The target is a bacterial inorganic triphosphatase.

Target sequence: MAKEIERKFLVIGDEWRKLAKGTHYRQGYLNSAKERTVRIRTIDDKAFLTIKGITVGVTRMEYEYEIPHADCVAMLENLAEKPIIEKSRYKIKDGDVTWEVDEFFGVNQGLIVAEVELKSEDQAFNKPSWVGEEISSDPRYFNSNLVANPYTTWKK

Starting minibinder: MTKLEPLKILINILEQIYEDLEKNGPFTEEIRYQFEEDLKFFRDLAEEEEEEEEEEEEEEEEEDDQ

Backbone model:
């Protein structure tokens, strides 16, 4: 429907932590070697399993089913392809936009990234004081690179 | 050994979802095919894990029975 237009930034300091409650995510793929058709994730005390069909034309069918949280944790620990994604997401409203600040844990411990979704490339938005350097085009922070080269392995 | 129980749980969950889809639809051929491939994959993996556990138990029993 609408294009996703996102800009991504590093984060400065800790003042943003007071602006929203974090929601904790852990997610992984159970069948990534066969086109990543089975994904599981926990979102705080709830858990979900998603099965994705193959792409037919421009359509890809999905079925999502809530599953017991303890079962999801066991599957994340014992079955999911490693590394899994573990993060807390804070949704912070600022004027006409909502910032999503992700604080990563595990293999990406120490990485904190803020994203803002825009309605157009030209949409003006305020940069709060806790928003730092833009990294939208930095390939080190692409999801594919963070899987292959987790943040904790970056030499500083 | 630590993988067998979670695999059984996963298979049970997938079987429940499969049954729900058959009863309440829609259950297109595309999604059904993908579901059946995933079930086969995880069932095969659970069988391999179960066979490894059985081999380990048989070896321990033979040593203990000397």
């Amino acid at each position: 429907m609408a294009k996703e237009i996102e800009r991504k930034f590093l984060v400065i300091g800790d003042e943003w932590r007071k602006l929203a409650k974090g929601t904790h995510y852990r997610q992984g793929y159970l069948n990534s070697a066969k086109e990543r058709t089975v994904r599981i994730r926990t979102i705080d005390d709830k858990a979900f399993l998603t099965i994705k069909g193959i792409t037919v034309g421009v359509t890809r069918m999905e079925y999502e089913y809530e599953i017991p949280h303890a079962d999801c944790v066991a599957m994340l620990e014992n079955l999911a392809e490693k590394p899994i994604i573990e993060k807390s997401r804070y949704k912070i409203k600022d004027g006409d936009v909502t910032w999503e600040v992700d604080e990563f844990f595990g293999v990406n411990q120490g990485l904190i990234v803020a994203e803002v979704e825009l309605k157009s490339e030209d949409q003006a938005f305020n940069k709060p004081s806790w928003v730092g350097e833009e990294i939208s085009s930095d390939p080190r922070y692409f999801n594919s690179n963070l899987v292959a080269n987790p943040y904790t392995t970056w030499k500083k | 050994m630590t993988k067998l129980e979670p695999l059984k749980i996963l298979i049970n969950i997938l079987e429940q979802i499969y049954e729900d889809l058959e009863k309440n639809g829609p259950f297109t051929e595309e999604i059904r095919y993908q579901f059946e491939e995933d079930l086969k994959f995880f069932r095969d993996l659970a069988e391999e894990e179960e066979e490894e556990e059985e081999e380990e138990e048989e070896e321990e029993e033979e040593e203990d029975d000397q």

Every structure and outcome here comes from computation, and none has been measured at the bench.

## Mutant 1: L10A

We begin with L10A, and the modelled interaction gets far weaker. In the binder's first helix, L10 rests against the target's L30, M75 and L79. With alanine there, the binder has no reliable placement, probably because a methyl group cannot fill this hydrophobic space. The starting design remains the incumbent, our best so far.

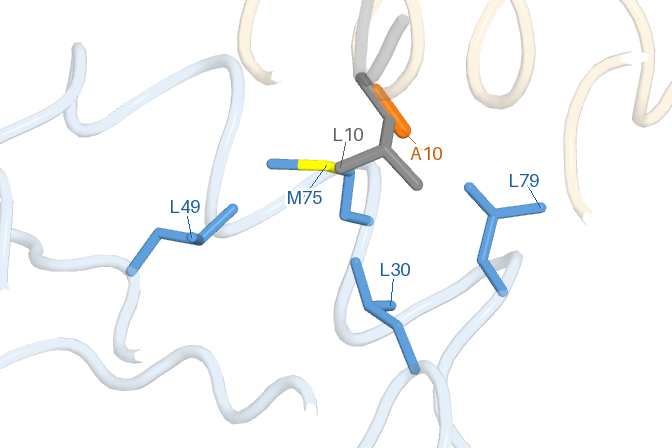
L10A beside target L30, L49, M75 and L79, with the old side chain gray, the new one orange and target residues blue. Each close-up shows one of several predicted models, with close polar atoms joined by dashes; only those that persist from model to model count as bonds in the text.

## Mutant 2: L7Y/F41Y

The pair L7Y/F41Y strengthens the modelled interaction and becomes the incumbent. Both tyrosines keep their predecessors' partners: target L79 for position 7, and target N31 for position 41 in the second helix. Elsewhere, contacts are lost, including the hydrogen bond from binder D38 to target N31. The contacts do not explain the gain, and we cannot credit either replacement alone.

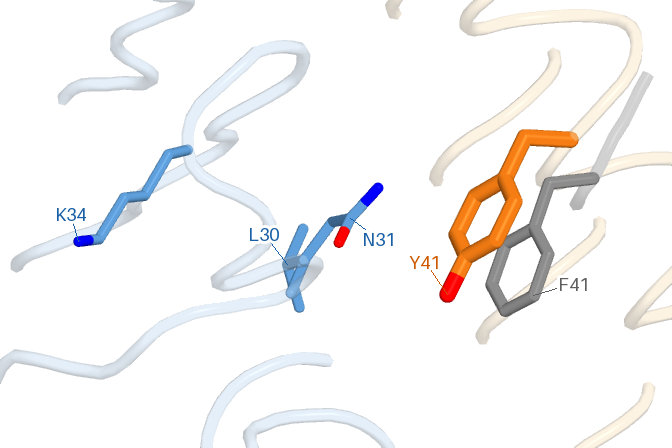
F41Y with target L30, N31 and K34.

## Mutant 3: L14R

With L14R, the modelled interaction is much weaker, so we keep leucine. Binder L14, in the first helix, lies against L49 on a target strand, whereas the mutant finds no dependable pose. Burying a charge against that nonpolar surface is the likely problem.

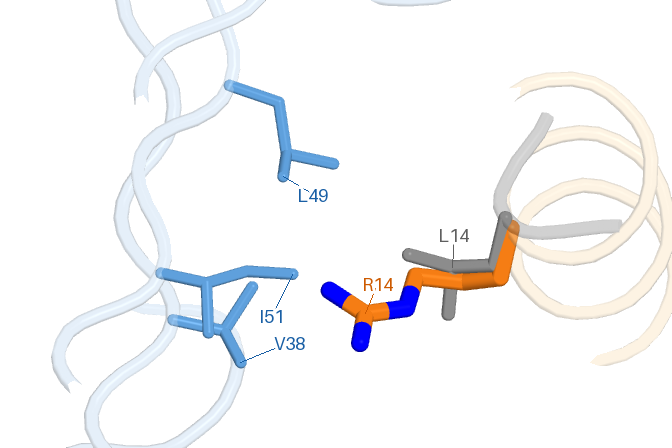
L14R laid onto the earlier design's pose, with target V38, L49 and I51.

## Mutant 4: D38N

Next comes D38N, which makes the modelled interaction stronger and takes over as incumbent. The aspartate in the second helix only grazes target R36, V38 and I51. Asparagine forms a hydrogen bond to target N31, and binder E30 gains contact with target Y63. A neutral amide can both donate and accept hydrogen bonds, and may be easier to bury than a carboxylate.

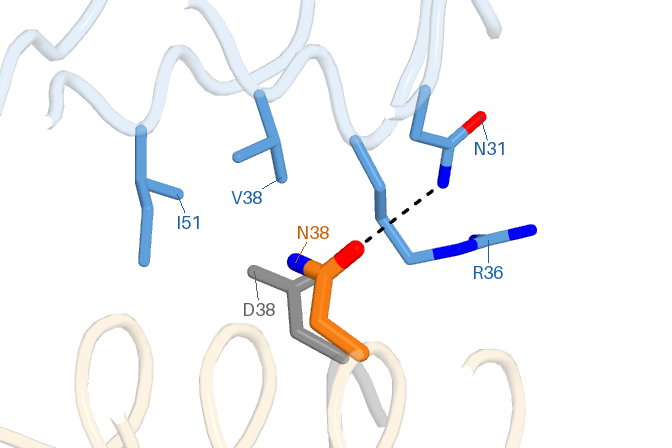
D38N among target N31, R36, V38 and I51.

## Mutant 5: K3Y

K3Y weakens the modelled interaction and is dropped. Near the start of the first helix, lysine leans on target L79, while tyrosine hardly reaches N78 or L79. Binder Q34 also loses its hydrogen bond to the backbone of target E35. Perhaps a flexible chain settles here more easily than a rigid ring.

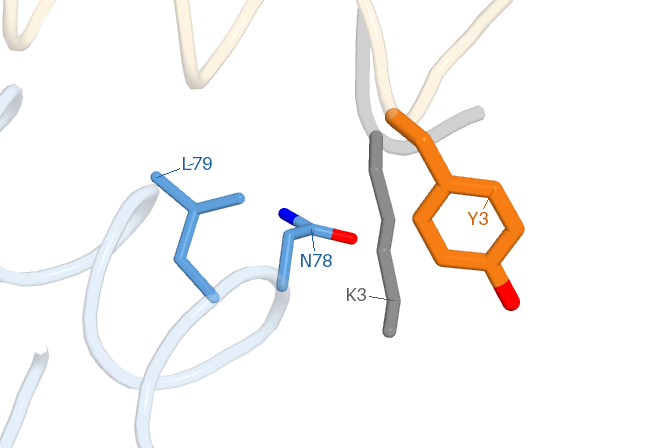
K3Y next to target N78 and L79.

## Mutant 6: E37Q/F42I

Under E37Q/F42I, the modelled interaction weakens sharply, and the incumbent stays. In the second helix, E37 lies against target R36, and F42 against target L30 and V38. The mutant cannot be placed with confidence. Losing a negative charge near arginine could matter, as could trading a ring for a branched chain, but this pair cannot separate the two.

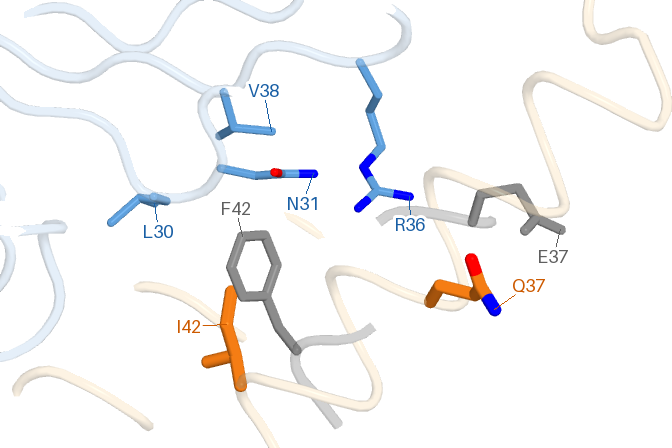
E37Q/F42I with target L30, N31, R36 and V38.

## Mutant 7: F42W

F42W leaves the modelled interaction far weaker, and we set it aside. Tryptophan keeps phenylalanine's contact with target L30 but exchanges V38 for L79. Binder I9 and I13 pick up target M75, while K3 loses target L79 and E30 loses target Y63. Such scattered changes suggest that the larger ring shifts the binder's seating.

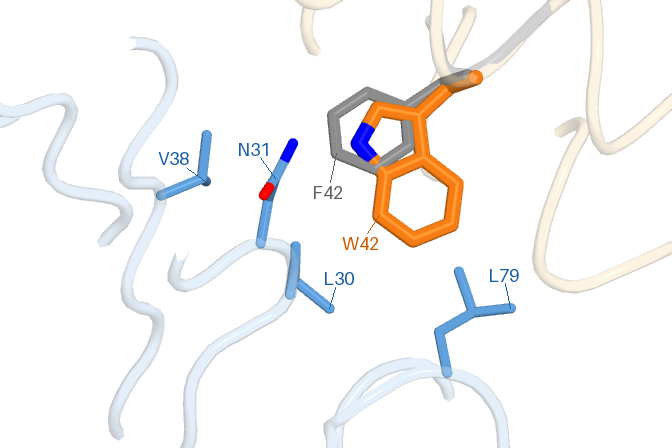
F42W amid target L30, N31, V38 and L79.

## Mutant 8: Y7R

For Y7R, we see a much weaker modelled interaction, so tyrosine stays. Binder Y7 covers target L79, and with arginine no trustworthy pose emerges. Leucine and tyrosine have both made this contact, which suggests it favors a broad, uncharged surface.

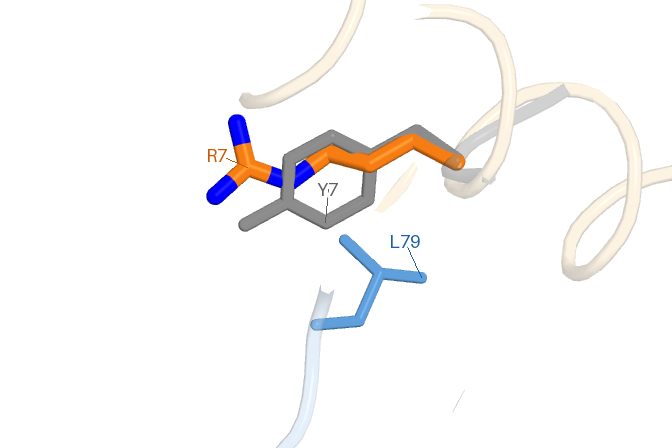
Y7R beside target L79.

## Mutant 9: Q34L

The modelled interaction grows stronger with Q34L, our new incumbent. Glutamine, in the second helix, touches target I51 and hydrogen bonds to the backbone of E35. Leucine gives up that bond but nestles among target R36, I51, K52, G53 and Y63. Binder N38 also gains a hydrogen bond to the backbone of target R36, and F42 reaches target N31. The broader packing apparently outweighs the lost bond.

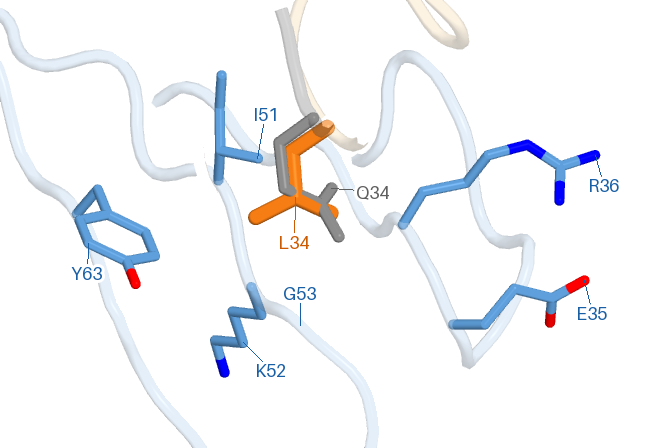
Q34L with target E35, R36, I51, K52, G53 and Y63.

## Mutant 10: I31R

I31R leaves the modelled interaction about the same and is not carried forward. Either side chain, on the second helix, lies against target Y63, although binder L21 now loses target Y65 and E30 loses Y63. Arginine's long stem may stand in for isoleucine while its charge stays exposed.

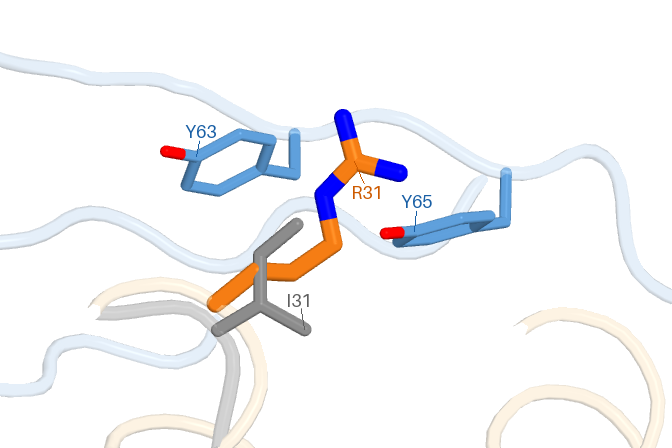
I31R near target Y63 and Y65.

## Mutant 11: I31R/F35Y

Together, I31R/F35Y give a weaker modelled interaction, and the incumbent holds. Position 35 still contacts target I51 and Y65, position 31 still contacts Y63, and both new residues hydrogen bond to Y65. However, binder I13, L21 and E30 lose target D71, Y65 and M61, respectively. Since I31R alone changes little, suspicion falls on F35Y, at least in this pairing. Its hydroxyl may disturb more packing than the bonds repay.

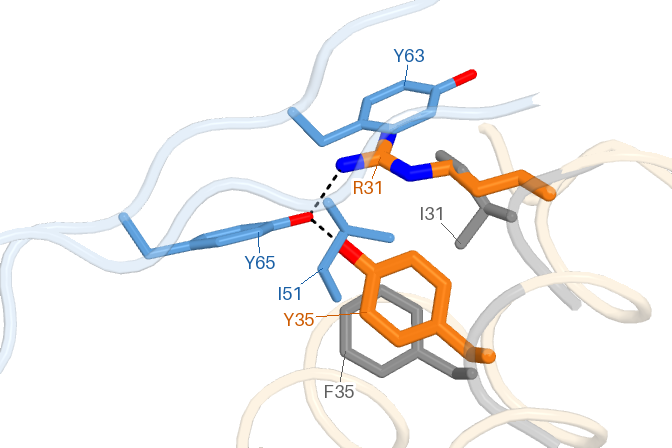
I31R/F35Y with target I51, Y63 and Y65.

## Mutant 12: E30Y

With E30Y, the modelled interaction is essentially unchanged, and we keep glutamate. Early in the second helix, E30 touches target M61 and Y63 and hydrogen bonds to the latter. Tyrosine touches target G53 and M61 and bonds to the backbone of I54, while binder L34 loses target K52. This looks like an even trade.

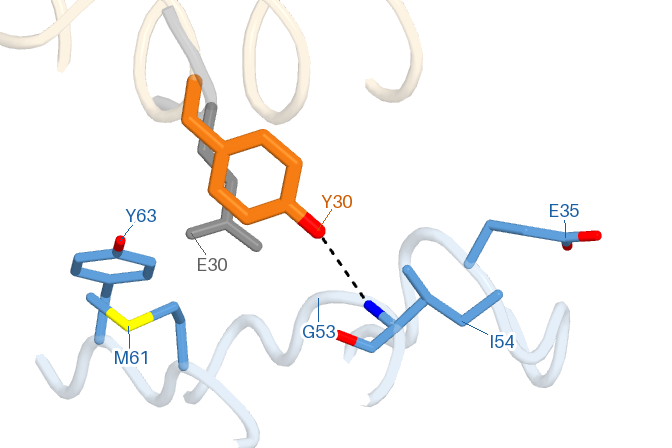
E30Y with target E35, G53, I54, M61 and Y63.

## Mutant 13: P6R/Y7S

P6R/Y7S makes the modelled interaction far weaker and goes no further. Binder P6 rests on target N78 and L79. Arginine keeps the L79 contact and hydrogen bonds to the backbones of target L30 and L79. Serine, though, makes no lasting contact, and binder K3 also leaves target L79, while I9 leaves target D71. Uncovering L79 is a plausible cause, but either replacement could contribute.

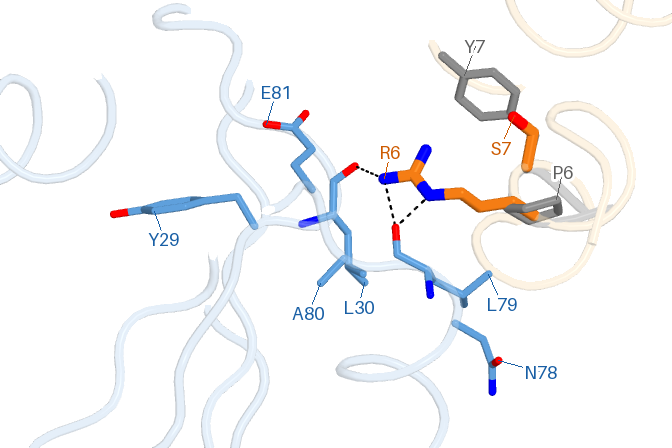
P6R/Y7S, with the old binder laid onto the new pose, beside target Y29, L30, N78, L79, A80 and E81.

## Mutant 14: F42A

F42A yields a weaker modelled interaction, so phenylalanine remains. The ring spans target L30, N31 and V38, whereas alanine holds on to none of them. Binder L34 also loses target R36 and K52. Alanine seems too small and tryptophan too large, which points to a site that is selective about size.

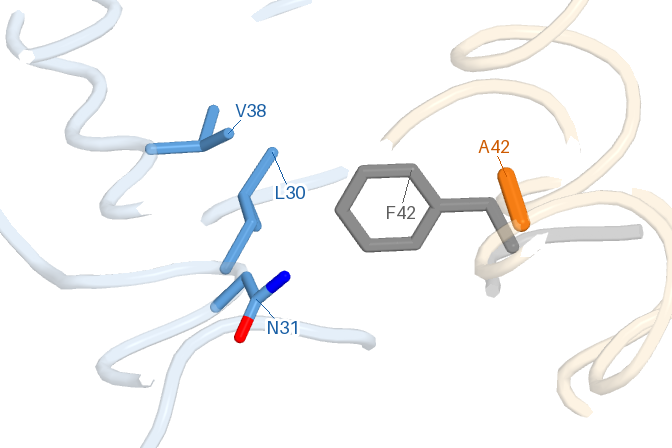
F42A with target L30, N31 and V38.

## Mutant 15: I9Y

The modelled interaction weakens with I9Y, and we discard it. In the first helix, isoleucine touches target D71, and tyrosine extends that contact to A74. Binder I13 gains target P68, but L10 loses target L79. The ring may buy peripheral contact at the expense of more central packing.

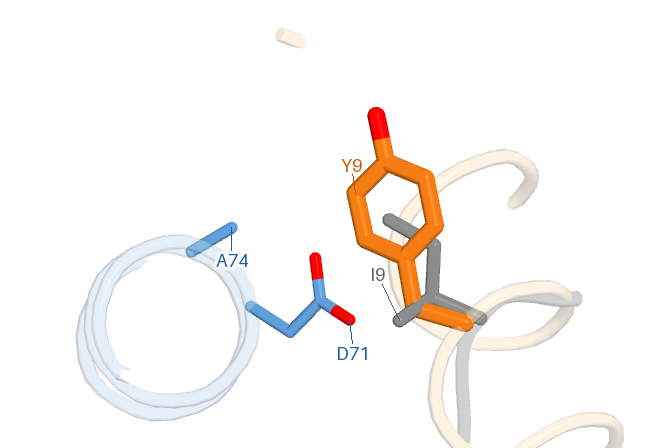
I9Y against target D71 and A74.

## Mutant 16: L10I/Y33L

L10I/Y33L weakens the modelled interaction, leaving the incumbent in place. At position 10, isoleucine keeps target L30 and M75 but misses L79. In the second helix, Y33 only brushes target E35 and R36, and leucine makes no persistent contact. Binder F42 also loses target N31. Isoleucine's different branching may fit less well, though we cannot exclude an effect of Y33L.

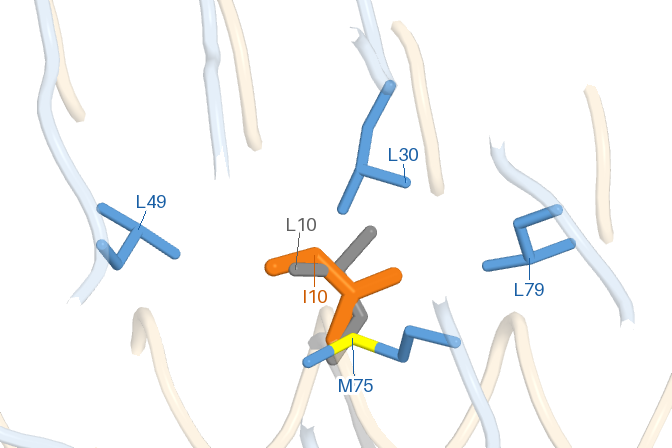
L10I with target L30, L49, M75 and L79.

## Mutant 17: P6I

P6I makes no appreciable difference to the modelled interaction, so proline stays. Isoleucine adds target A74 and M75 to proline's partners, N78 and L79, and binder Y33 gains a hydrogen bond to target R36. Meanwhile, binder L10 loses target L79, which may offset those gains.

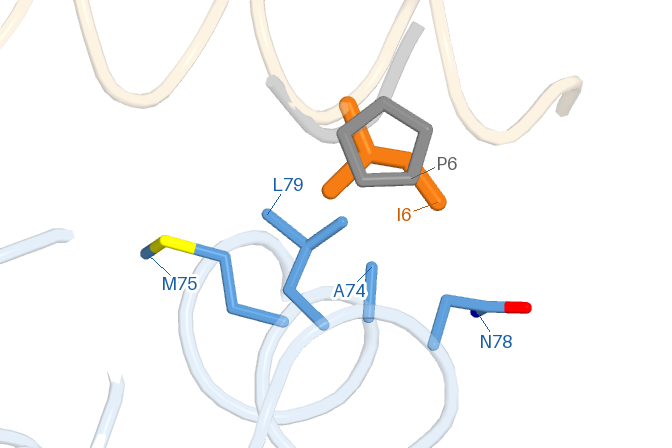
P6I beside target A74, M75, N78 and L79.

## The design and its target

The best design overall carries L7Y/Q34L/D38N/F41Y. Its predicted pose is confident, and its modelled interaction is far stronger than the starting design's.

Final sequence: MTKLEPYKILINILEQIYEDLEKNGPFTEEIRYLFEENLKYFRDLAEEEEEEEEEEEEEEEEEDDQ

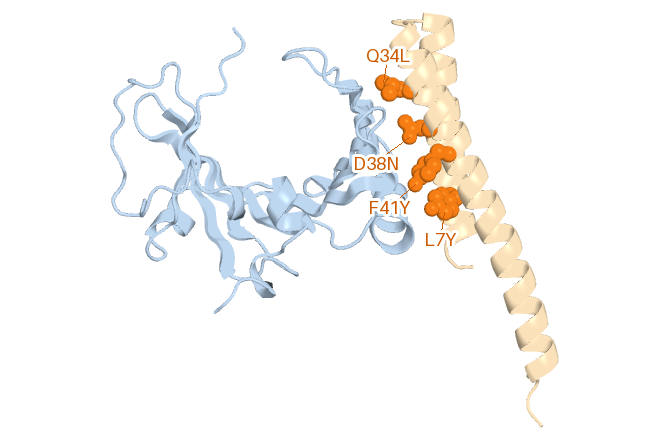
The whole final complex, with the target pale blue, the binder pale orange and side chains that differ from the start as orange spheres.

So what does this target want? On the binder's first helix, the predictions favor leucine at 10 against target L30, M75 and L79, leucine at 14 against target L49, and a substantial uncharged residue at 7 over target L79. On the second helix, they favor leucine at 34 and phenylalanine at 35 around target I51, a neutral amide at 38 bonding to target N31 and the R36 backbone, and phenylalanine at 42 across target L30, N31 and V38. Tyrosines at 7 and 41 are favored as a pair.

Binder positions 6, 30 and 31 each tolerate the alternative tried alone. The predictions argue against arginine at 7 or 14, alanine at 10, resizing F42, and tyrosine at 3, 9 or probably 35. They also favor preserving the existing hydrophobic fit over adding contacts or hydrogen bonds that disturb it.